# Interface substitutions in a minibinder against a Bacteroidota cytidine deaminase

The starting design was an 84-residue helical minibinder that lay with its first helix across several loops of a cytidine deaminase from Bacteroidota. Every structure and binding outcome described here came from computation, not experiment.

Target sequence: MTNHRFEFSYEVYADSSELPKEDADLLQEARKITANAYAPYSKFHVGAVAVLSNGEKIAGTNQENASYPVGTCAERVLLGTAATLHPDMPIKTMAISYRTKEQESDHPISPCGMCRQALLEYESRTSHPIRLILGGQKGKVFIITTVKDILPFAFTQQELK

Starting binder sequence: GNYEDDNAELYRLYRTLEYLDSYMFFPFELSEEEMERMLEILERIMRRLRRMIRMGNPYARELYQYARDMYQSLRAFLDAYRNQ

This is the structural model for those sequences.
């Protein structure tokens, strides 16, 4: 008999100075690109930068809309751009950061449920795990080796059928 | 509230939920006080979302379910923590 288990691992760094140089640079690029986000309603500016398997870098920022369902998260902007410019090219690593005036921006942010599903689809279509670097403007940094590890059971009721 | 006000509130509630979810991804790193504060925030968010559902907002129900699932998971974890 096999029990059904959910298991994942992650790396925790006290700040970006503890990261390998390449990872720290990518996170810094994500931090900077938050300035390009359009977030007049939430004031929560999200930036993402990914390195593709061919070495190219693609960025994305969240783009809010007065009509809520028209808004697009930073990760989905990035994925659409990557798929258009480099069809079927795997993403090796994606850094995600944010900036907000109401908080210190010092704790990592995880992708939302919709963005998690978009990331999973990209991981599946390219048959390659997406390594995530998650950090705010400062403070702790989490590294997750595959997008599958970021979908906790809180979103799984539809997946348990 | 009017359509634009509801959208701004939905975005703010969504970002707060996303922020709380990032903490809950690693629940062993939370103090009991942090967990209690998070439960209080989730209760307020759920109340606001229930009101928006009653007012006919088509997007509030999904966010409500997200908040409720987080609340139930965190409550269960905190109860288990205290029974140690």
């Amino acid at each position: 008999m096999t029990n059904h288990r959910f298991e994942f691992s992650y790396e925790v760094y006290a700040d970006s100075s503890e990261l390998p140089k390449e990872d720290a640079d990518l996170l810094q690029e994500a931090r900077k690109i938050t300035a390009n986000a359009y977030a007049p309603y939430s004031k929560f500016h999200v930036g993402a930068v990914a390195v593709l398997s061919n070495g190219e870098k693609i960025a994305g920022t969240n783009q809010e809309n007065a009509s809520y369902p028209v808004g697009t998260c930073a990760e989905r902007v990035l994925l659409g751009t990557a798929a258009t410019l480099h069809p079927d090219m795997p993403i090796k690593t994606m850094a995600i950061s944010y900036r907000t005036k109401e908080q210190e921006s010092d704790h990592p942010i995880s992708p939302c449920g919709m963005c998690r599903q978009a990331l999973l689809e990209y991981e599946s279509r390219t048959s390659h795990p997406i390594r995530l670097i998650l950090g705010g403007q400062k403070g702790k940094v989490f590294i997750i080796t595959t997008v599958k590890d970021i979908l906790p059971f809180a979103f799984t009721q539809q997946e348990l059928k | 509230g009017n359509y634009e006000d509801d959208n701004a509130e939905l975005y703010r509630l969504y970002r707060t939920l996303e922020y709380l979810d990032s903490y809950m991804f690693f629940p062993f790193e939370l103090s009991e006080e942090e967990m209690e504060r998070m439960l209080e925030i989730l209760e307020r968010i759920m109340r606001r979302l229930r009101r928006m559902i009653r007012m006919g907002n088509p997007y509030a129900r999904e966010l409500y379910q997200y908040a409720r699932d987080m609340y139930q998971s965190l409550r269960a974890f905190l109860d288990a923590y205290r029974n140690q």

Early in helix 1, binder Tyr11 sat among target Tyr41, Ser42, Glu64 and Tyr68. The middle of the helix crossed target Cys112, while binder Phe25 and Phe26 met a hydrophobic patch that included target Phe8, Phe142 and Ile150. Each design was made from, and compared with, the best so far, termed the template.

## The middle of helix 1 and its flanks

Y19W, D21M and S22V replaced residues that, respectively, hydrogen-bonded to target Gln103, formed a salt bridge with Arg116 and rested against Ile109. The prediction suggested poorer binding. No reliable pose emerged, so the loss of polar contacts was only a possible cause.

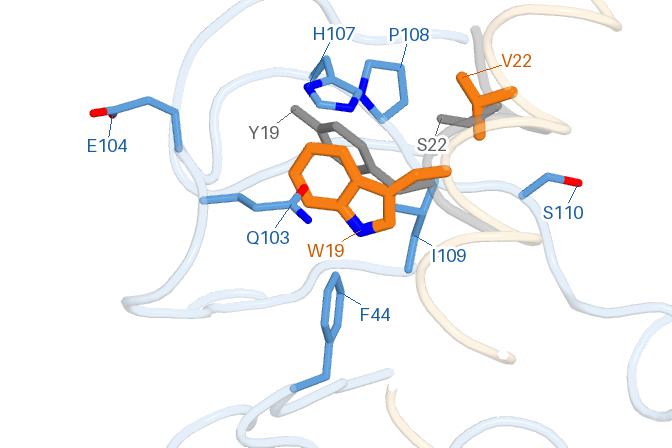
Y19W and S22V near target Gln103 and Ile109, with old side chains gray, new ones orange and target residues blue. Dashes in these pictures mark polar contacts in a single prediction; the discussion ignores those that don't recur across predictions.

D21Y alone removed the carboxylate that paired with target Arg116. It left the modelled hold on the target about as it was. The tyrosine could not be placed with confidence, but the salt bridge appeared dispensable in this template.

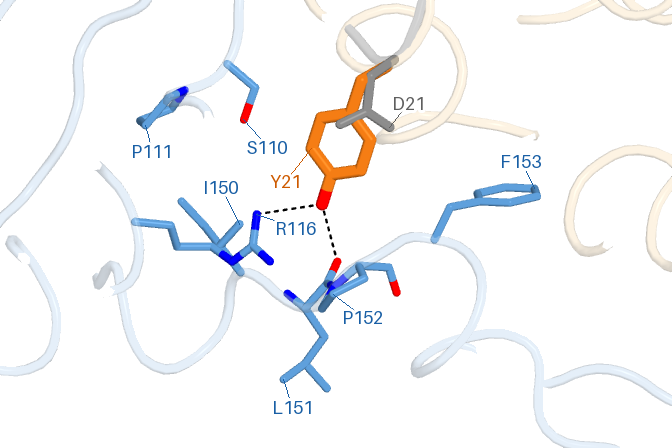
D21Y near target Ser110, Arg116 and Phe153.

L10V, R15N and Y66Q changed a leucine against target Tyr68, an arginine against target Phe44 and a helix 3 tyrosine with no steady partner. The predicted interaction was neither clearly stronger nor weaker. The pose was uncertain, and the contacts offered no explanation.

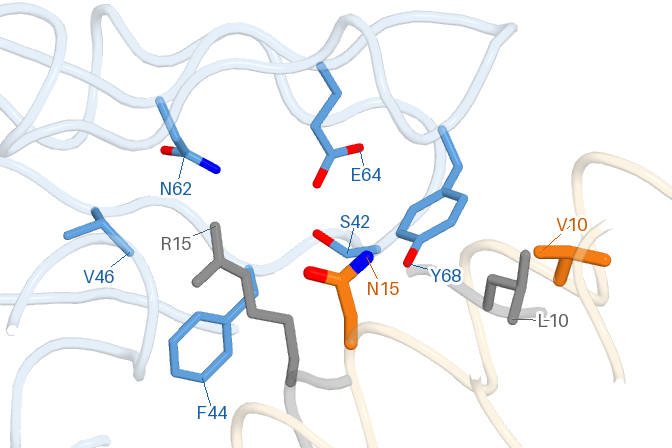
R15N and L10V near target Phe44 and Tyr68.

Y14A, E29K and L63S came together. Binder Tyr14 had leaned on target Cys112, Glu29 had bonded to target Tyr10 and Lys140, and Leu63 had grazed target Tyr68. Computation pointed to poorer binding. No dependable pose was found, although placing a lysine near target Lys140 may have turned attraction into repulsion.

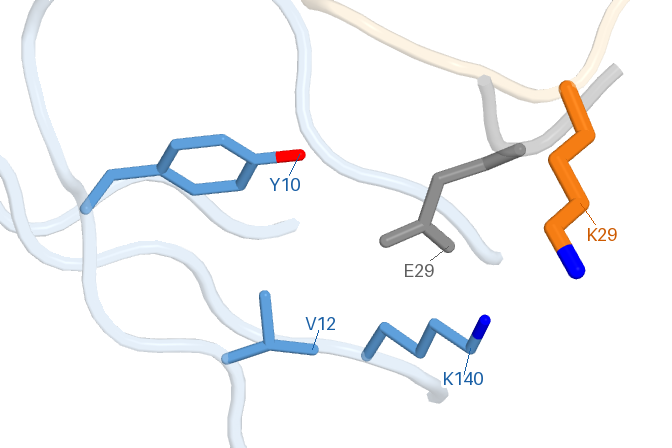
E29K near target Tyr10, Val12 and Lys140.

F25L replaced the ring lying against target Phe8, Ile150 and Pro152. The expected hold stayed much the same. The leucine's position was unresolved, but a smaller hydrophobic side chain seemed sufficient, and the starting design remained the template.

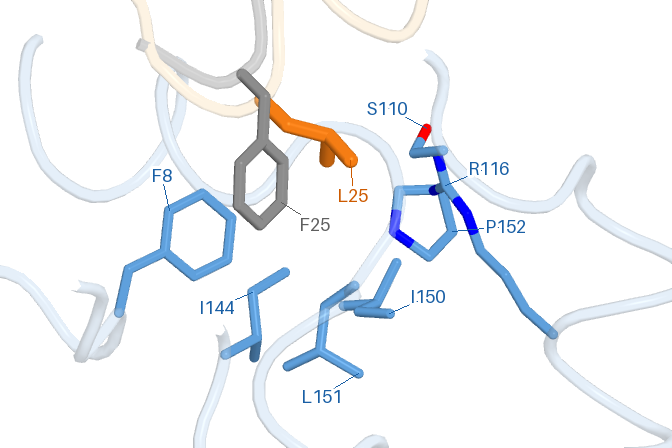
F25L near target Phe8, Ile150 and Pro152.

## Helix 1 along the target's loops

E18R reversed the charge of a residue that touched target Cys112 and hydrogen-bonded to its backbone. It made the predicted interaction stronger, and this design became the template. In a shifted pose, binder Arg18 lay against target Phe44 and Cys112 and bonded to the Ser110 backbone, while binder Asp21 gained a hydrogen bond to the same serine. A long, positive hydrogen-bond donor probably suited this site better than a carboxylate.

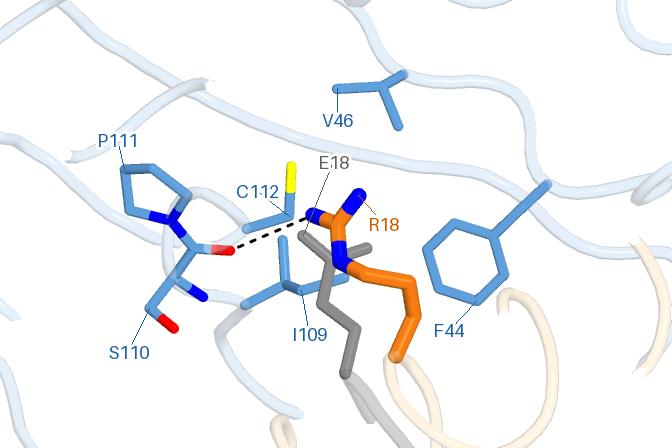
E18R near target Phe44, Ser110 and Cys112.

N7A, R15Y and F26I were then combined. Binder Asn7 had bonded to the backbone of target Ala66 and Tyr68, Arg15 had touched target Ser42, and Phe26 had met target Tyr10 and Phe142. Modelling suggested far better binding, and all three were carried forward.

The pose shifted again. Binder Tyr15 covered target Ser42, Phe44 and Val46 and hydrogen-bonded to Asn62. Binder Ala7 stayed against target Ala66 and Tyr68, Ile26 met target Val12 and Phe142, and Arg18 gained a salt bridge with target Glu75. A ring tipped with a hydroxyl plausibly suited the partly polar surface around target Phe44, but no substitution could be credited alone.

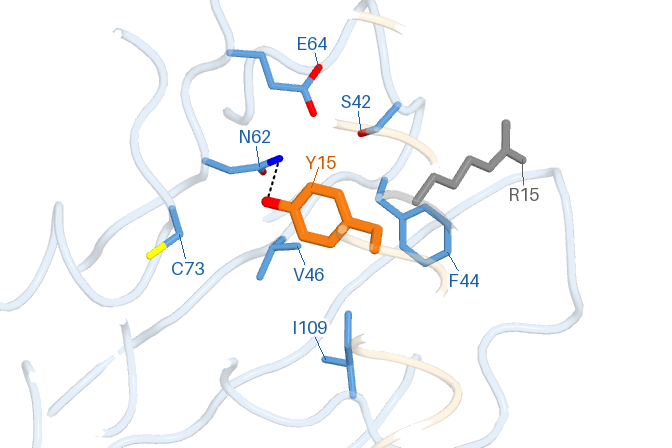
R15Y near target Ser42, Phe44, Val46 and Asn62.

A8V, Y11T and S22F altered both ends of the helix. Binder Ala8 had touched target Tyr41, Tyr11 had packed nearby while bonding to the backbone of target Asn65 and Tyr68, and Ser22 had bonded to target His107 and the Pro108 backbone. The computed hold was far looser, with no trustworthy pose. Loss of the tyrosine ring or crowding by the larger residues could have been responsible.

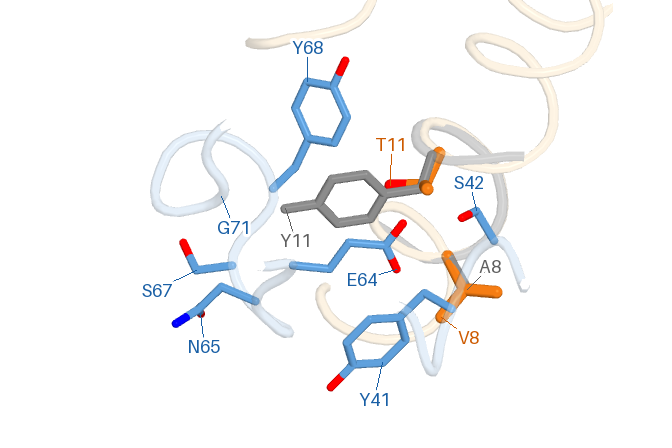
Y11T and A8V, laid onto the template's pose, near target Tyr41, Glu64 and Tyr68.

R18V, D21P and M24R replaced the salt-bridge partners of target Glu75 and Arg116, along with a methionine that skimmed target Phe153. Relative to the template, the predicted interaction was far weaker. The binder could not be docked reliably. Losing both ion pairs was a plausible cause, as was proline's tendency to break helices.

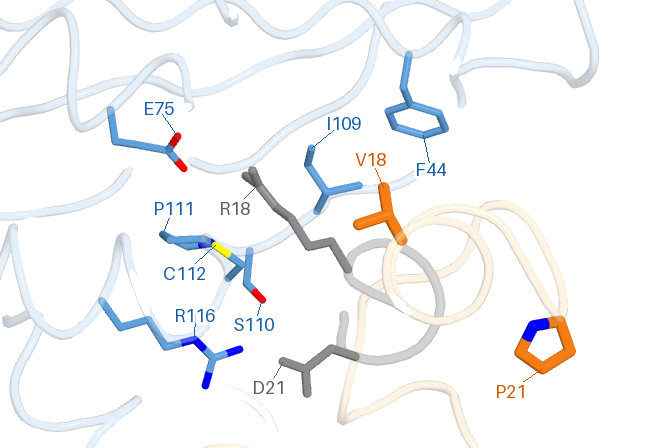
R18V and D21P near target Glu75, Ser110 and Arg116.

Y11N, Y15V and Y23T removed tyrosines seated against target Tyr41, Phe44 and His107, respectively. The calculation indicated far poorer binding. No pose was well defined, but the shorter side chains presumably could not cover the surfaces left by the rings.

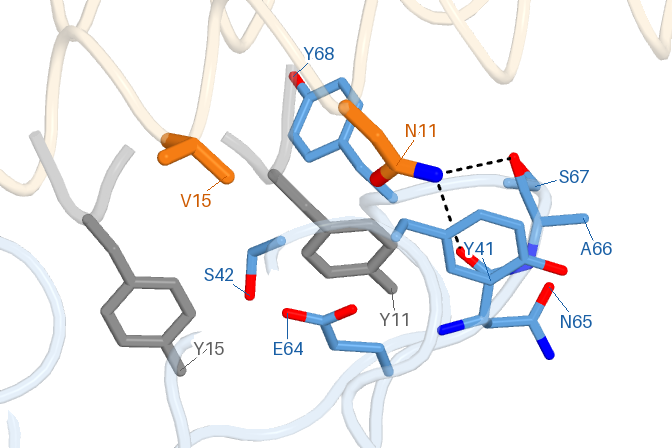
Y11N and Y15V near target Tyr41, Ser42, Glu64 and Tyr68.

## The hydrophobic patch and the aromatic contacts

F25I changed a ring that now lay among target Tyr10, Ser110, Leu134, Phe142, Ile144 and Ile150. It left the predicted hold essentially unchanged. Binder Ile25 kept only target Phe142 and Ile144 as partners, which implied, as F25L had, that the patch did not require an aromatic residue.

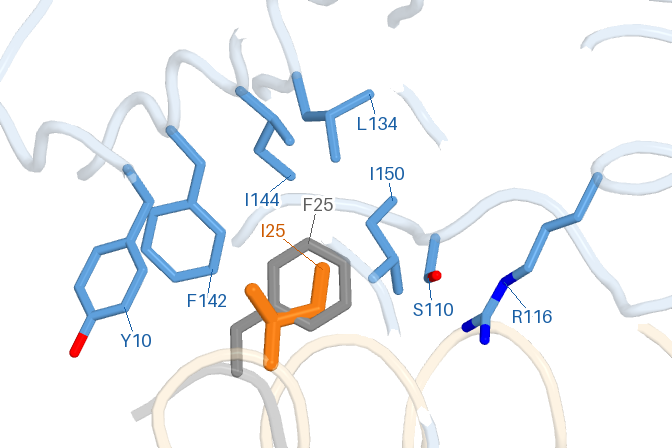
F25I near target Phe142, Ile144 and Ile150.

A8S, Y15E and I26L changed the alanine against target Tyr41, the tyrosine bonded to target Asn62 and the isoleucine against target Val12 and Phe142. The modelled interaction became far weaker. Binder Ser8 and Leu26 kept the same partners, whereas Glu15 lost target Val46 and Asn62 and came close to target Glu64. Lost packing and repulsion between the carboxylates were likely contributors, although Y15E was not tested alone.

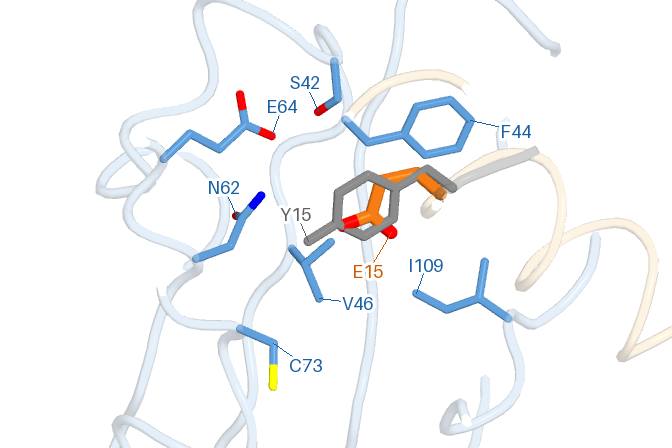
Y15E near target Phe44, Asn62 and Glu64.

L10F, Y11F and S73E altered the leucine against target Tyr68, the tyrosine bonded to the backbone of target Asn65 and Tyr68, and a helix 3 serine without a regular contact. The prediction suggested poorer binding. Both phenylalanines preserved their predecessors' packing, and binder Glu73 reached target Pro152 and Phe153, but the backbone hydrogen bonds disappeared. The missing hydroxyl may have mattered, though the other substitutions could not be excluded.

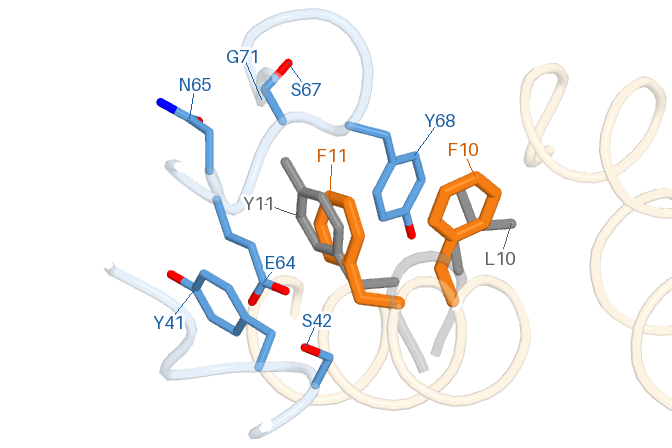
Y11F and L10F near target Tyr41, Asn65 and Tyr68.

A8P, Y14F and T16R replaced the alanine on target Tyr41, the tyrosine on target Cys112 and a threonine with no lasting contact. The expected hold was about as before, and the template was kept. Binder Pro8 still touched target Tyr41, Phe14 added target Cys73, and Arg16 found no steady partner. The hydroxyl at binder position 14 thus seemed unnecessary.

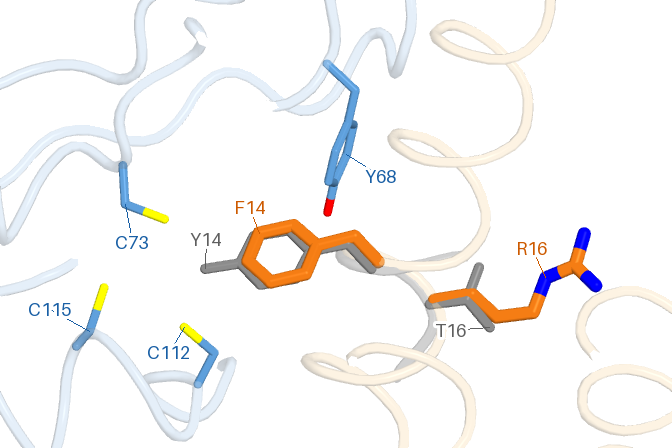
Y14F and T16R with target Cys73, Cys112 and Cys115.

Y15T, S22F and Y23S changed the tyrosine spanning target Phe44 and Asn62, the serine bonded to target His107 and Pro108, and the tyrosine resting on that histidine. They made the computed interaction far weaker. Binder Thr15 retained only target Phe44, and Ser23 scarcely reached target His107. Binder Phe22 packed widely, from target His107 to Phe142, yet binder Arg18 and Asp21 each lost a hydrogen bond to target Ser110. The added bulk may have disturbed these neighbors, compounding the loss of the tyrosines.

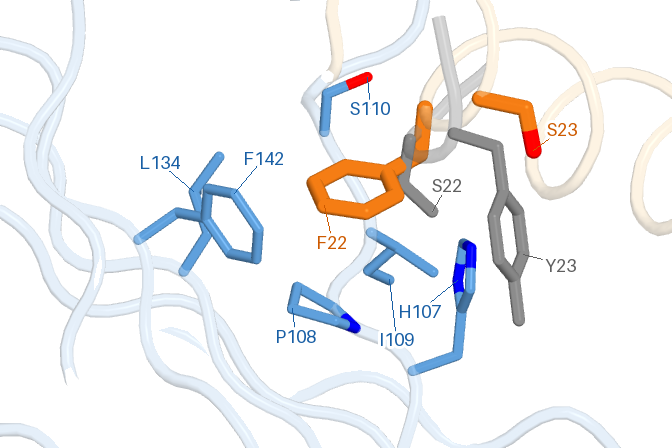
S22F and Y23S near target His107, Pro108 and Ile109.

Y14F, S22G and F25L altered the tyrosine on target Cys112, the serine bonded to the target's His107 loop and the phenylalanine in the hydrophobic patch. Modelling suggested better binding, and this design became the template. Binder Phe14 met target Cys73 and Cys112, Gly22 only brushed the loop, and Leu25 lay against target Ser110, Phe142 and Ile150. Binder Tyr19 gained target Tyr98, although some hydrogen bonds to target Ser110 were lost. Y14F and F25L had each appeared in neutral designs, so glycine may have eased the fit, but its effect was not isolated.

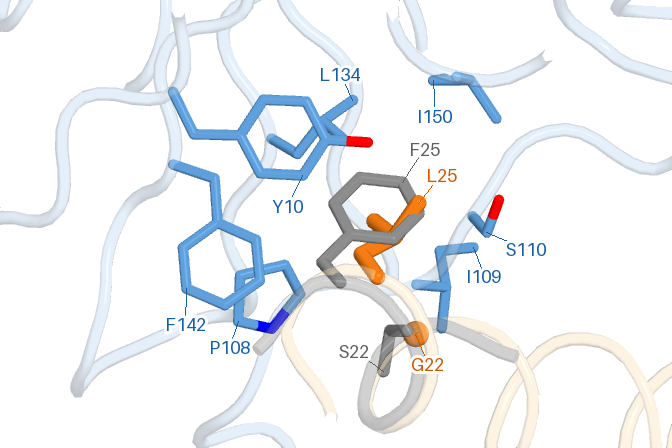
F25L and S22G near target Ile109, Ser110, Phe142 and Ile150.

## The helix 3 edge

E62M, F77G and A80K all fell in helix 3. Binder Glu62 had grazed target Met114, while Phe77 had packed against target Leu160, which binder Ala80 also brushed. The predicted hold was looser, and the template was kept. None of the new residues made steady contact. Glycine may have cost both hydrophobic packing and helix stability, though it was not tested separately.

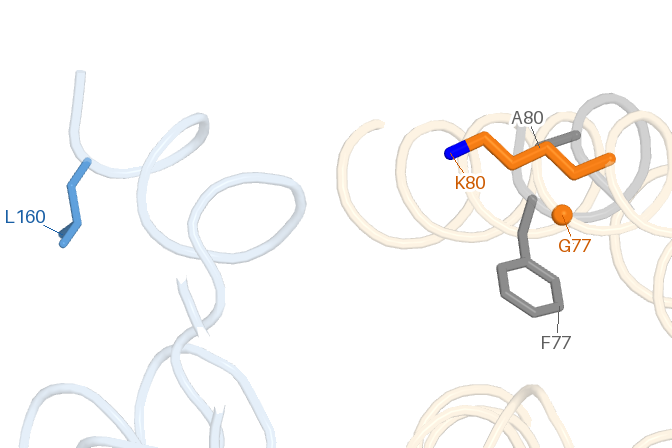
F77G and A80K near target Leu160.

## The interface as a whole

The best design overall carried N7A, Y14F, R15Y, E18R, S22G, F25L and F26I. It was predicted to bind far better than the starting design, and its interface was modelled with confidence.

Final binder sequence: GNYEDDAAELYRLFYTLRYLDGYMLIPFELSEEEMERMLEILERIMRRLRRMIRMGNPYARELYQYARDMYQSLRAFLDAYRNQ

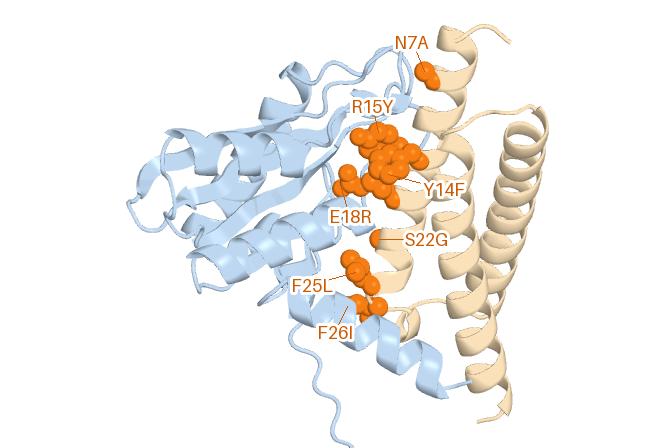
The final complex, with the target pale blue, the binder pale orange and side chains that differ from the start as orange spheres.

The predictions favored an interface carried by binder positions 11, 15 and 18. Tyrosines at 11 and 15 combined ring packing with hydrogen bonds, to the target's Asn65 loop and Asn62 respectively. Arginine at 18, the only gain traced to a single substitution, bonded to the target's Ser110 backbone and came to pair with its Glu75.

Around this core, the predictions favored designs with small residues at binder positions 7 and 22 and hydrophobic ones at 25, 26 and 77, and they accepted either phenylalanine or tyrosine at 14. With less certainty, because these substitutions came in groups, they argued against shortening binder Tyr11 or Tyr15, removing the Tyr11 hydroxyl, adding bulk at 22, putting proline at 21, or placing like charges beside target Glu64 and Lys140.